# Side-chain choices in a nanobody against a bacterial DUF1330 protein

Target, a bacterial DUF1330 domain-containing protein: MEIAQTPKPEQIKELMSGPEDTPVVMVNLLSFKQEADGGNEGMTGLESYSLYAGHMKKFVESKGGRFIWSGRVDSMVIGESDADFQIVALVEYPSRKAFLEIASSPHVAEIGQDRAKGLSGQWLIATTESSIQTLATK

Starting nanobody: EVQLVESGGGLVQPGGSLTLSCAASGSISSESILAWYRQAPGKKRELVAGILGQYLFFYMDSVKGRFTISRDNAKNSVYLQMNSLRAEDTAVYYCAAEHIRDDDSDYWGQGTLVTVSS

Folding the sequences together gives this model.
């Protein structure tokens, strides 16, 4: 299973085909370069990403999003992956449209250079809050 | 109704450069991804590069650092600058406008051939 820095058009289309007027929780599984590149050499990938993450948190919150939870990955308890995920973060956006407007904004384009220099790649998974019990009853 | 017309294809030696252009003959939704795809004979069509709005870019891994997508809203056009071309880049290149919500609002050009050969 592959990690990437940016989505493909079909993934954006699939995201936008979901519920329009409900919050979306984005599950981030993040993998960082050992050393940042593109002018940030001397930093670790995580250090470079952290420059972006600080600004992104404030921006997302100013647009009505919230950071639900984050954590350092300590180990893989079940499963195998070629990607070495190092951080998991759950971020709620007011809607899928709000997420995309944020992600495609000039502010994120500016701060996102530090993300690109530090991030090896990620999985980004759109979810709707629910329970196994609710999903099983349909 | 939108028509997309590609130009700029041709024969080029390995290591060379080409600029592909795509002109649109109608209004493209601001919610559309402007993209270049390519298809080599006997292979599946694959995304090369795309742009949503002015600031969200997509590139396949094998072209990153060599190809640059750009747009000019005043000219209603999208471009693909291709540098350091390789034989593997030989394909028909298609311009597309893909609406993020409505597949029925997708538009495709007829393609322009790029041949990279000694």
């Amino acid at each position: 299973m592959e990690i990437a820095q940016t989505p493909k058009p079909e993934q954006i289309k699939e995201l936008m085909s979901g519920p329009e007027d409900t919050p979306v929780v984005m599950v981030n599984l993040l993998s960082f370069k050992q050393e940042a590149d593109g002018g940030n050499e001397g930093m670790t990938g995580l250090e470079s990403y952290s420059l972006y993450a600080g600004h992104m948190k404030k921006f997302v919150e100013s647009k009505g999003g919230r950071f639900i939870w984050s954590g350092r990955v300590d180990s893989m308890v079940i499963g195998e992956s070629d990607a070495d995920f190092q951080i998991v973060a759950l971020v709620e956006y007011p809607s899928r449209k709000a997420f995309l407007e944020i992600a495609s904004s000039p502010h994120v384009a500016e701060i996102g250079q530090d993300r690109a220099k530090g991030l090896s790649g990620q999985w980004l998974i759109a979810t709707t809050e629910s329970s196994i019990q609710t999903l099983a009853t349909k | 109704e939108v028509q997309l017309v590609e130009s700029g294809g041709g024969l080029v030696q390995p290591g060379g450069s080409l600029t592909l252009s795509c002109a649109a003959s109608g209004s493209i939704s601001s919610e559309s991804i402007l993209a270049w795809y390519r298809q080599a004979p006997g292979k599946k069509r694959e995304l090369v590069a795309g742009i949503l709005g002015q600031y969200l870019f997509f590139y396949m891994d094998s072209v990153k650092g060599r190809f640059t997508i750009s747009r000019d809203n005043a000219k209603n056009s999208v471009y693909l600058q291709m540098n350091s071309l390789r034989a593997e880049d030989t394909a028909v290149y298609y311009c597309a406008a893909e609406h993020i919500r409505d597949d029925d609002s997708d538009y495709w050009g007829q393609g322009t051939l790029v041949t990279v050969s000694s």

The starting nanobody meets two largely helical stretches of the target, from P7 to E20 and from L100 to A109. Numbering runs sequentially along each chain, without an antibody scheme. All structures and binding effects here are model predictions, and experiments might show something different.

## 1. L56→I and F57→L

Problem: What follows from L56→I and F57→L in CDR2?

Solution: Predicted binding is far weaker, so the starting design remains the current lead. Binder L56 originally rests against target S104, while F57 grazes target T6. The mutant cannot be placed reliably, leaving no new contacts to explain the loss.

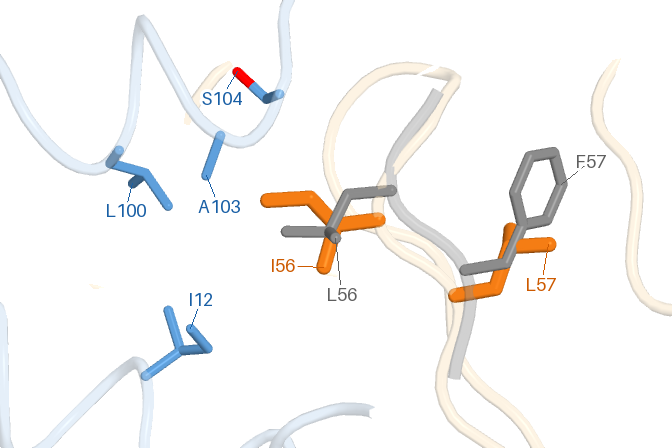
L56→I and F57→L, with old side chains gray, new ones orange, and target I12, L100, A103 and S104 blue. Dashes in these pictures mark polar contacts in a single prediction; the text follows the consensus of the predictions, so the two can differ.

## 2. L52→Y and I100→V

Problem: How does the nanobody fare with L52→Y in CDR2 and I100→V in CDR3?

Solution: It ranks higher and becomes the current lead. Tyrosine keeps leucine's contact with target L100 and also reaches target S104. Valine, like isoleucine, lies against target I12 and M16. The ring's wider coverage may explain the gain, although neither replacement is tested alone.

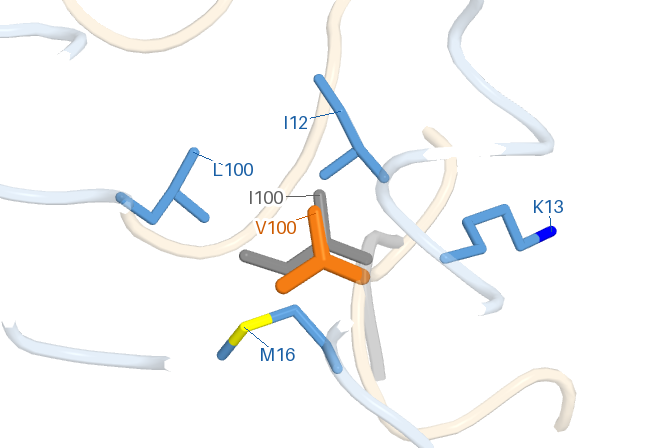
I100→V beside target I12, K13, M16 and L100.

## 3. Y52→F and Y55→F

Problem: What happens when Y52→F and Y55→F remove two CDR2 hydroxyls?

Solution: The modelled interaction gets weaker. Ring 52 still meets target L100 and S104, ring 55 still covers target S105, P106 and A109, and binder F58 adds target K8. These contacts do not explain the decline, though one or both hydroxyls may suit this partly polar surface.

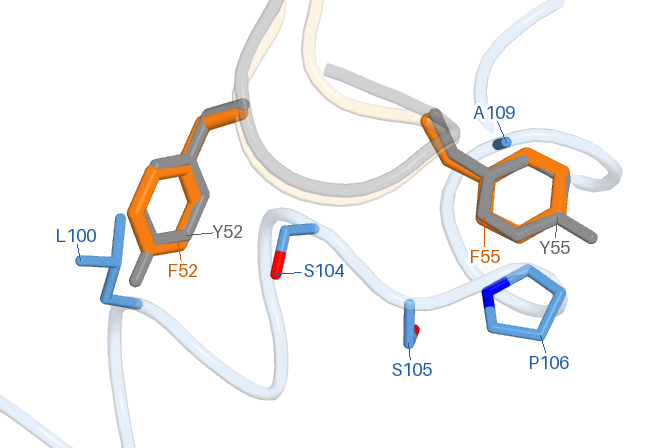
Y52→F and Y55→F with target L100, S104, S105, P106 and A109.

## 4. E98→M and D103→S

Problem: E98→M and D103→S remove two negative charges from CDR3. What is the result?

Solution: The pair is predicted to improve binding and is carried forward. Both acids give up salt bridges to target K13. Methionine instead settles against target P9, while serine only brushes the lysine. Hydrogen bonds appear from binder Y37 to target E10 and from binder R101 to the backbone of target M16. The new interactions plausibly outweigh the lost bridges.

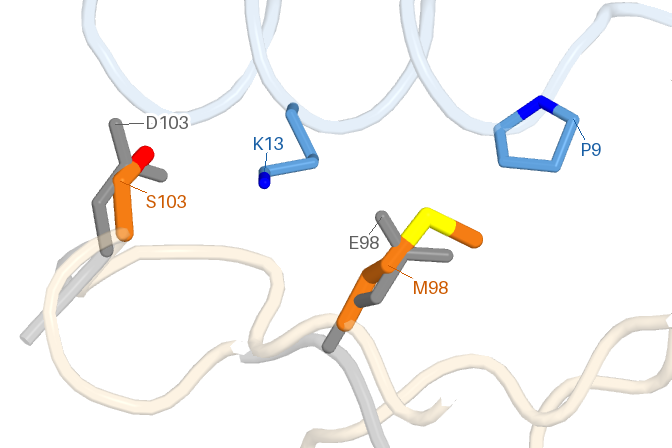
E98→M and D103→S near target P9 and K13.

## 5. Y52→Q and Y59→T

Problem: How do Y52→Q and Y59→T in CDR2 affect the complex?

Solution: They are predicted to destabilize it greatly, despite a new hydrogen bond from binder K64 to target Q5. Glutamine retains target L100 but loses target S104, whereas position 59 skims target T6 either way. Loss of the ring at 52 therefore seems the likelier cause.

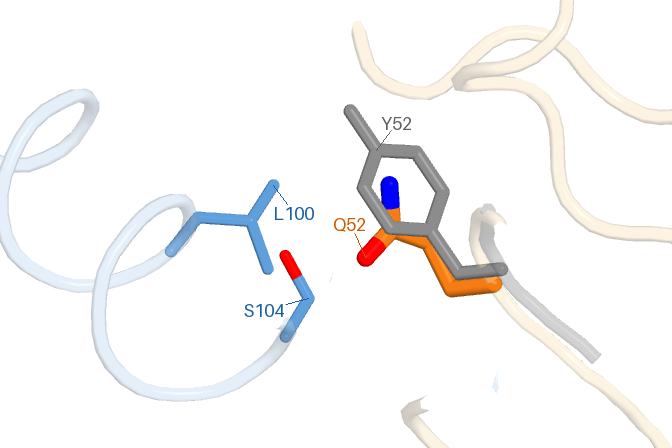
Y52→Q beside target L100 and S104.

## 6. Y52→F and L56→A

Problem: Where does a mutant with Y52→F and L56→A rank?

Solution: It ranks lower than the current lead. Phenylalanine keeps target L100 and S104, and alanine, like leucine, touches target S104. With the partners unchanged, the cost could lie in the missing hydroxyl, alanine's smaller surface, or both.

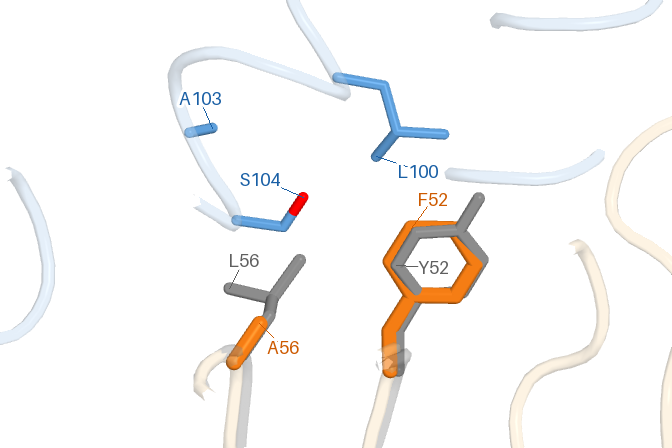
Y52→F and L56→A with target L100, A103 and S104.

## 7. Y55→T and F57→S

Problem: What comes of trading two CDR2 rings for small polar groups, Y55→T and F57→S?

Solution: Predicted binding is weaker. Threonine hydrogen-bonds to the backbone of target S104 and S105 and keeps target A109, but lacks tyrosine's contact with target P106. Position 57 stays marginal to target T6. Binder Y37 also loses its bond to target E10, and binder F58 leaves target P7. The new bonds apparently fail to compensate.

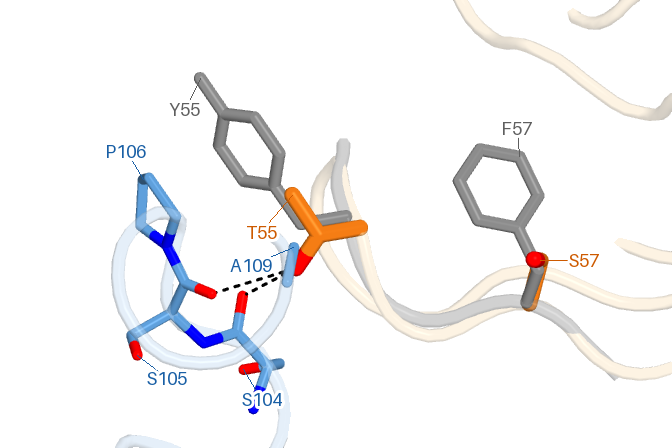
Y55→T and F57→S with target S104, S105, P106 and A109.

## 8. F58→M

Problem: What does the single CDR2 replacement F58→M do?

Solution: It is predicted to stabilize the complex and joins the current lead. Methionine preserves the contacts with target P7 and I12 and adds target P9, while binder K64 gains a hydrogen bond to target Q5. A flexible chain probably follows this nonpolar patch more closely than a rigid ring does.

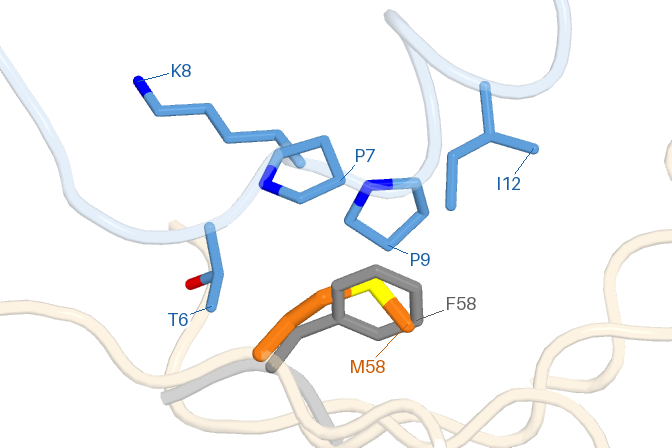
F58→M among target T6, P7, K8, P9 and I12.

## 9. I33→M and M58→Y

Problem: How does binding respond to I33→M in CDR1 with M58→Y in CDR2?

Solution: The modelled interaction weakens. Position 33 keeps target P9 and I12 and adds target K13. Tyrosine 58 retains target P7 but exchanges target P9 and I12 for K8.

Elsewhere, binder Y52, L56 and F57 gain interactions with target I12, P7 and T6 respectively, while binder V100 loses target I12 and binder K64 loses target Q5. This reshuffling suggests that the replacements shift the fit.

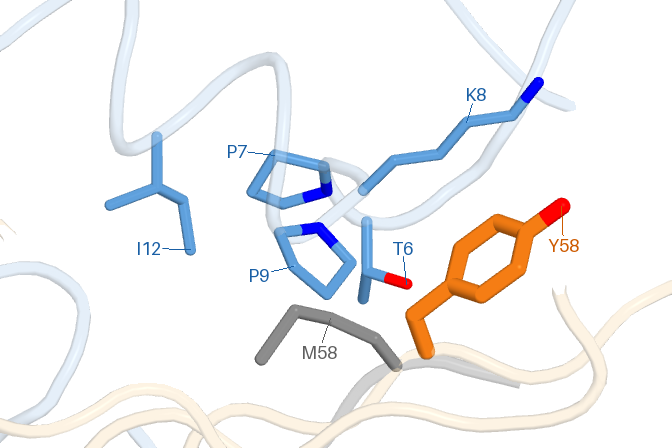
M58→Y among target T6, P7, K8, P9 and I12.

## 10. Y52→D

Problem: What is the effect of Y52→D alone?

Solution: It is predicted to impair binding severely. Tyrosine spans target L100 and S104, whereas the aspartate mutant has no dependable bound arrangement. A short, charged side chain is presumably a poor partner for leucine, consistent with the decline of the glutamine-bearing mutant.

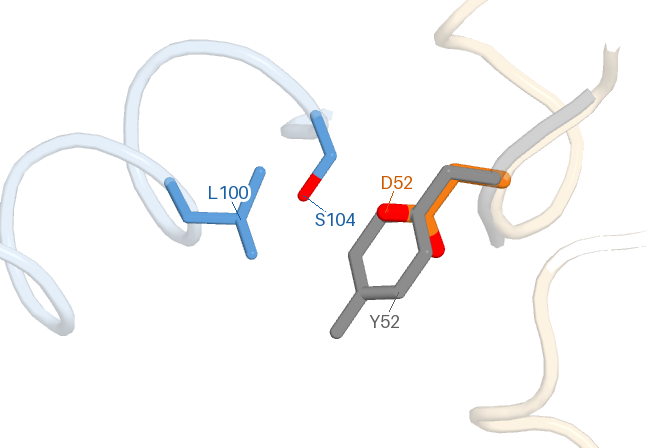
Y52→D laid onto the earlier design's pose, beside target L100 and S104.

## 11. F57→K

Problem: Does F57→K, which puts a positive charge in CDR2, alter the ranking?

Solution: The ranking hardly moves, and the current lead keeps F57. Both side chains only graze target T6. This tolerance hints that the replacements at 56 and 55 matter more in mutants 1 and 7.

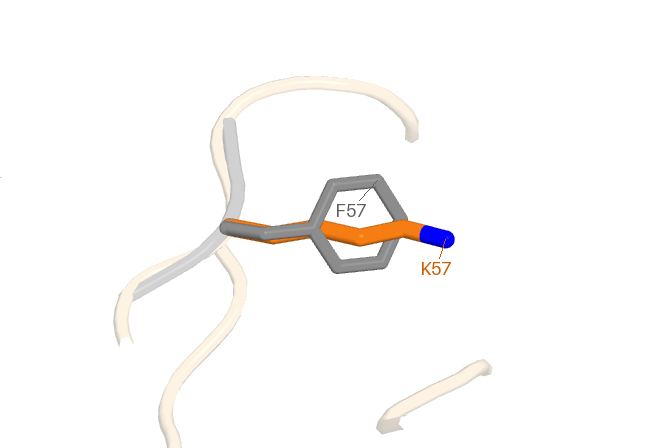
F57→K, with no target residue close enough to draw.

## 12. S103→D

Problem: What happens when S103→D restores a CDR3 acid?

Solution: Predicted binding is about the same, and serine stays. Like serine, aspartate merely brushes target K13, without re-forming its salt bridge. This points to E98→M as the likelier source of the gain in mutant 4.

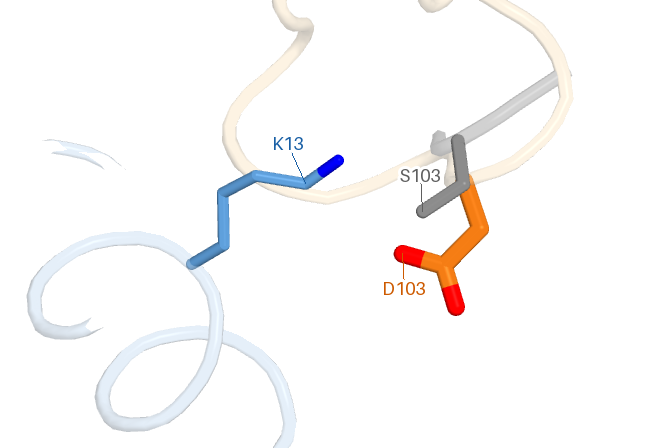
S103→D near target K13.

## 13. Y55→I and R101→M

Problem: How does Y55→I in CDR2 fare alongside R101→M in CDR3?

Solution: The mutant ranks far lower. Isoleucine keeps target S105, P106 and A109 and adds target S104, while methionine, like arginine, lies against target M16. The contacts leave the drop unexplained, and either the lost ring or the lost charge could contribute.

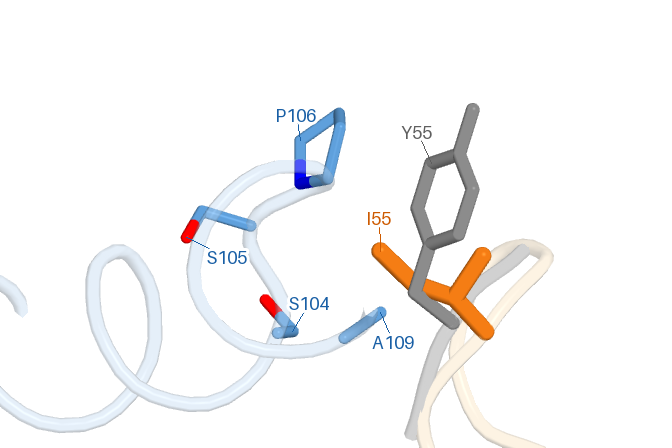
Y55→I with target S104, S105, P106 and A109.

## 14. L34→M and S105→L

Problem: What do L34→M in CDR1 and S105→L in CDR3 change?

Solution: The modelled interaction is essentially unchanged, and neither is kept. Neither position touches the target consistently before or after, which may explain the indifference, although binder M98 picks up a contact with target K13.

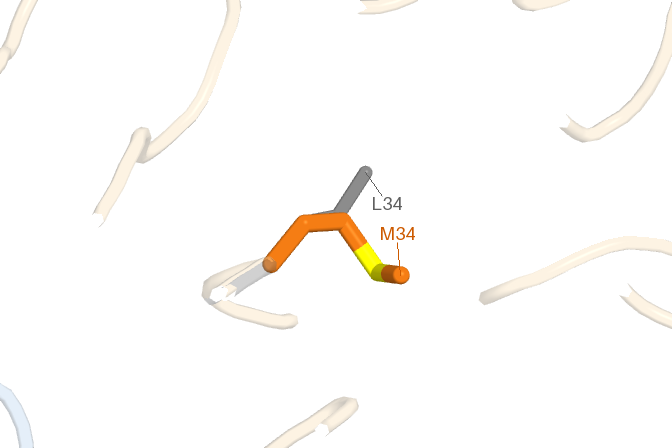
L34→M, with no target residue near enough to show.

## 15. I33→Y and M58→Y

Problem: What results from two new tyrosines, I33→Y and M58→Y?

Solution: They are predicted to impair binding. Tyrosine 33 retains target P9 and I12, adds target K8 and hydrogen-bonds to the backbone of target P7. Tyrosine 58, however, trades target P7, P9 and I12 for K8 alone.

Binder L56 gains target T6 and P7, and the binder F57 backbone bonds to target T6, but binder K64 loses target Q5. The resemblance to mutant 9 casts suspicion on M58→Y without isolating it.

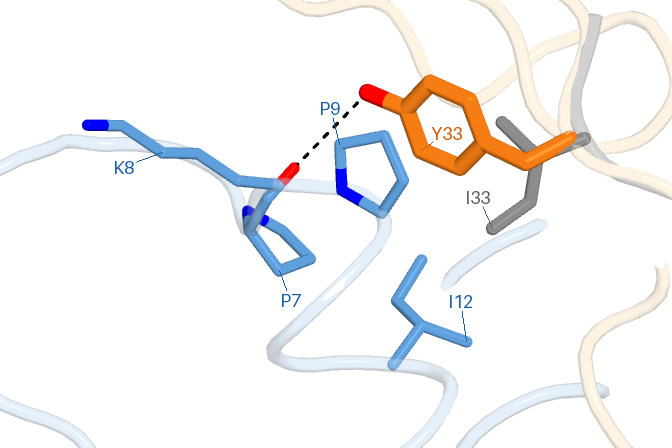
I33→Y among target P7, K8, P9 and I12.

## What this target wants from a binder

The best design is mutant 8, carrying L52→Y, F58→M, E98→M, I100→V and D103→S. It ranks far higher than the start, and its interface is predicted with confidence.

Final nanobody: EVQLVESGGGLVQPGGSLTLSCAASGSISSESILAWYRQAPGKKRELVAGIYGQYLFMYMDSVKGRFTISRDNAKNSVYLQMNSLRAEDTAVYYCAAMHVRDSDSDYWGQGTLVTVSS

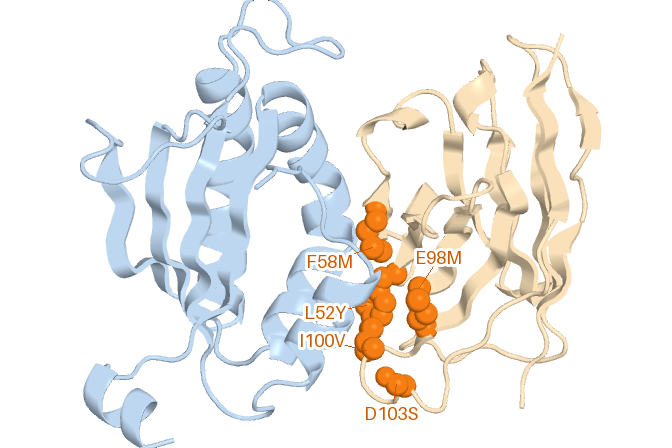
The final complex, with the target pale blue, the binder pale orange and side chains that differ from the start as orange spheres.

The predictions favor nonaromatic, hydrophobic side chains over target P7, P9, I12 and M16. Binder I33, L47, M58, M98 and V100 supply them, with the clearest evidence for methionine at 58. Across target L100 to A109, the preferred set is binder tyrosines at 52 and 55 with leucine at 56.

Polar links complete the modelled interface: binder Y37 to target E10, binder K64 to target Q5, and binder D106 to target K13. None of these binder residues is tested by replacement. Binder R101 rests on target M16, while binder positions 34, 57, 103 and 105 appear to allow some variation.

The predictions argue against aspartate at 52 and, less directly, against other departures from tyrosine at 52 or 55, replacing L56, or putting a ring at 58. Extra hydrogen bonds do not assure stronger predicted binding, especially when nonpolar contacts are given up along the way.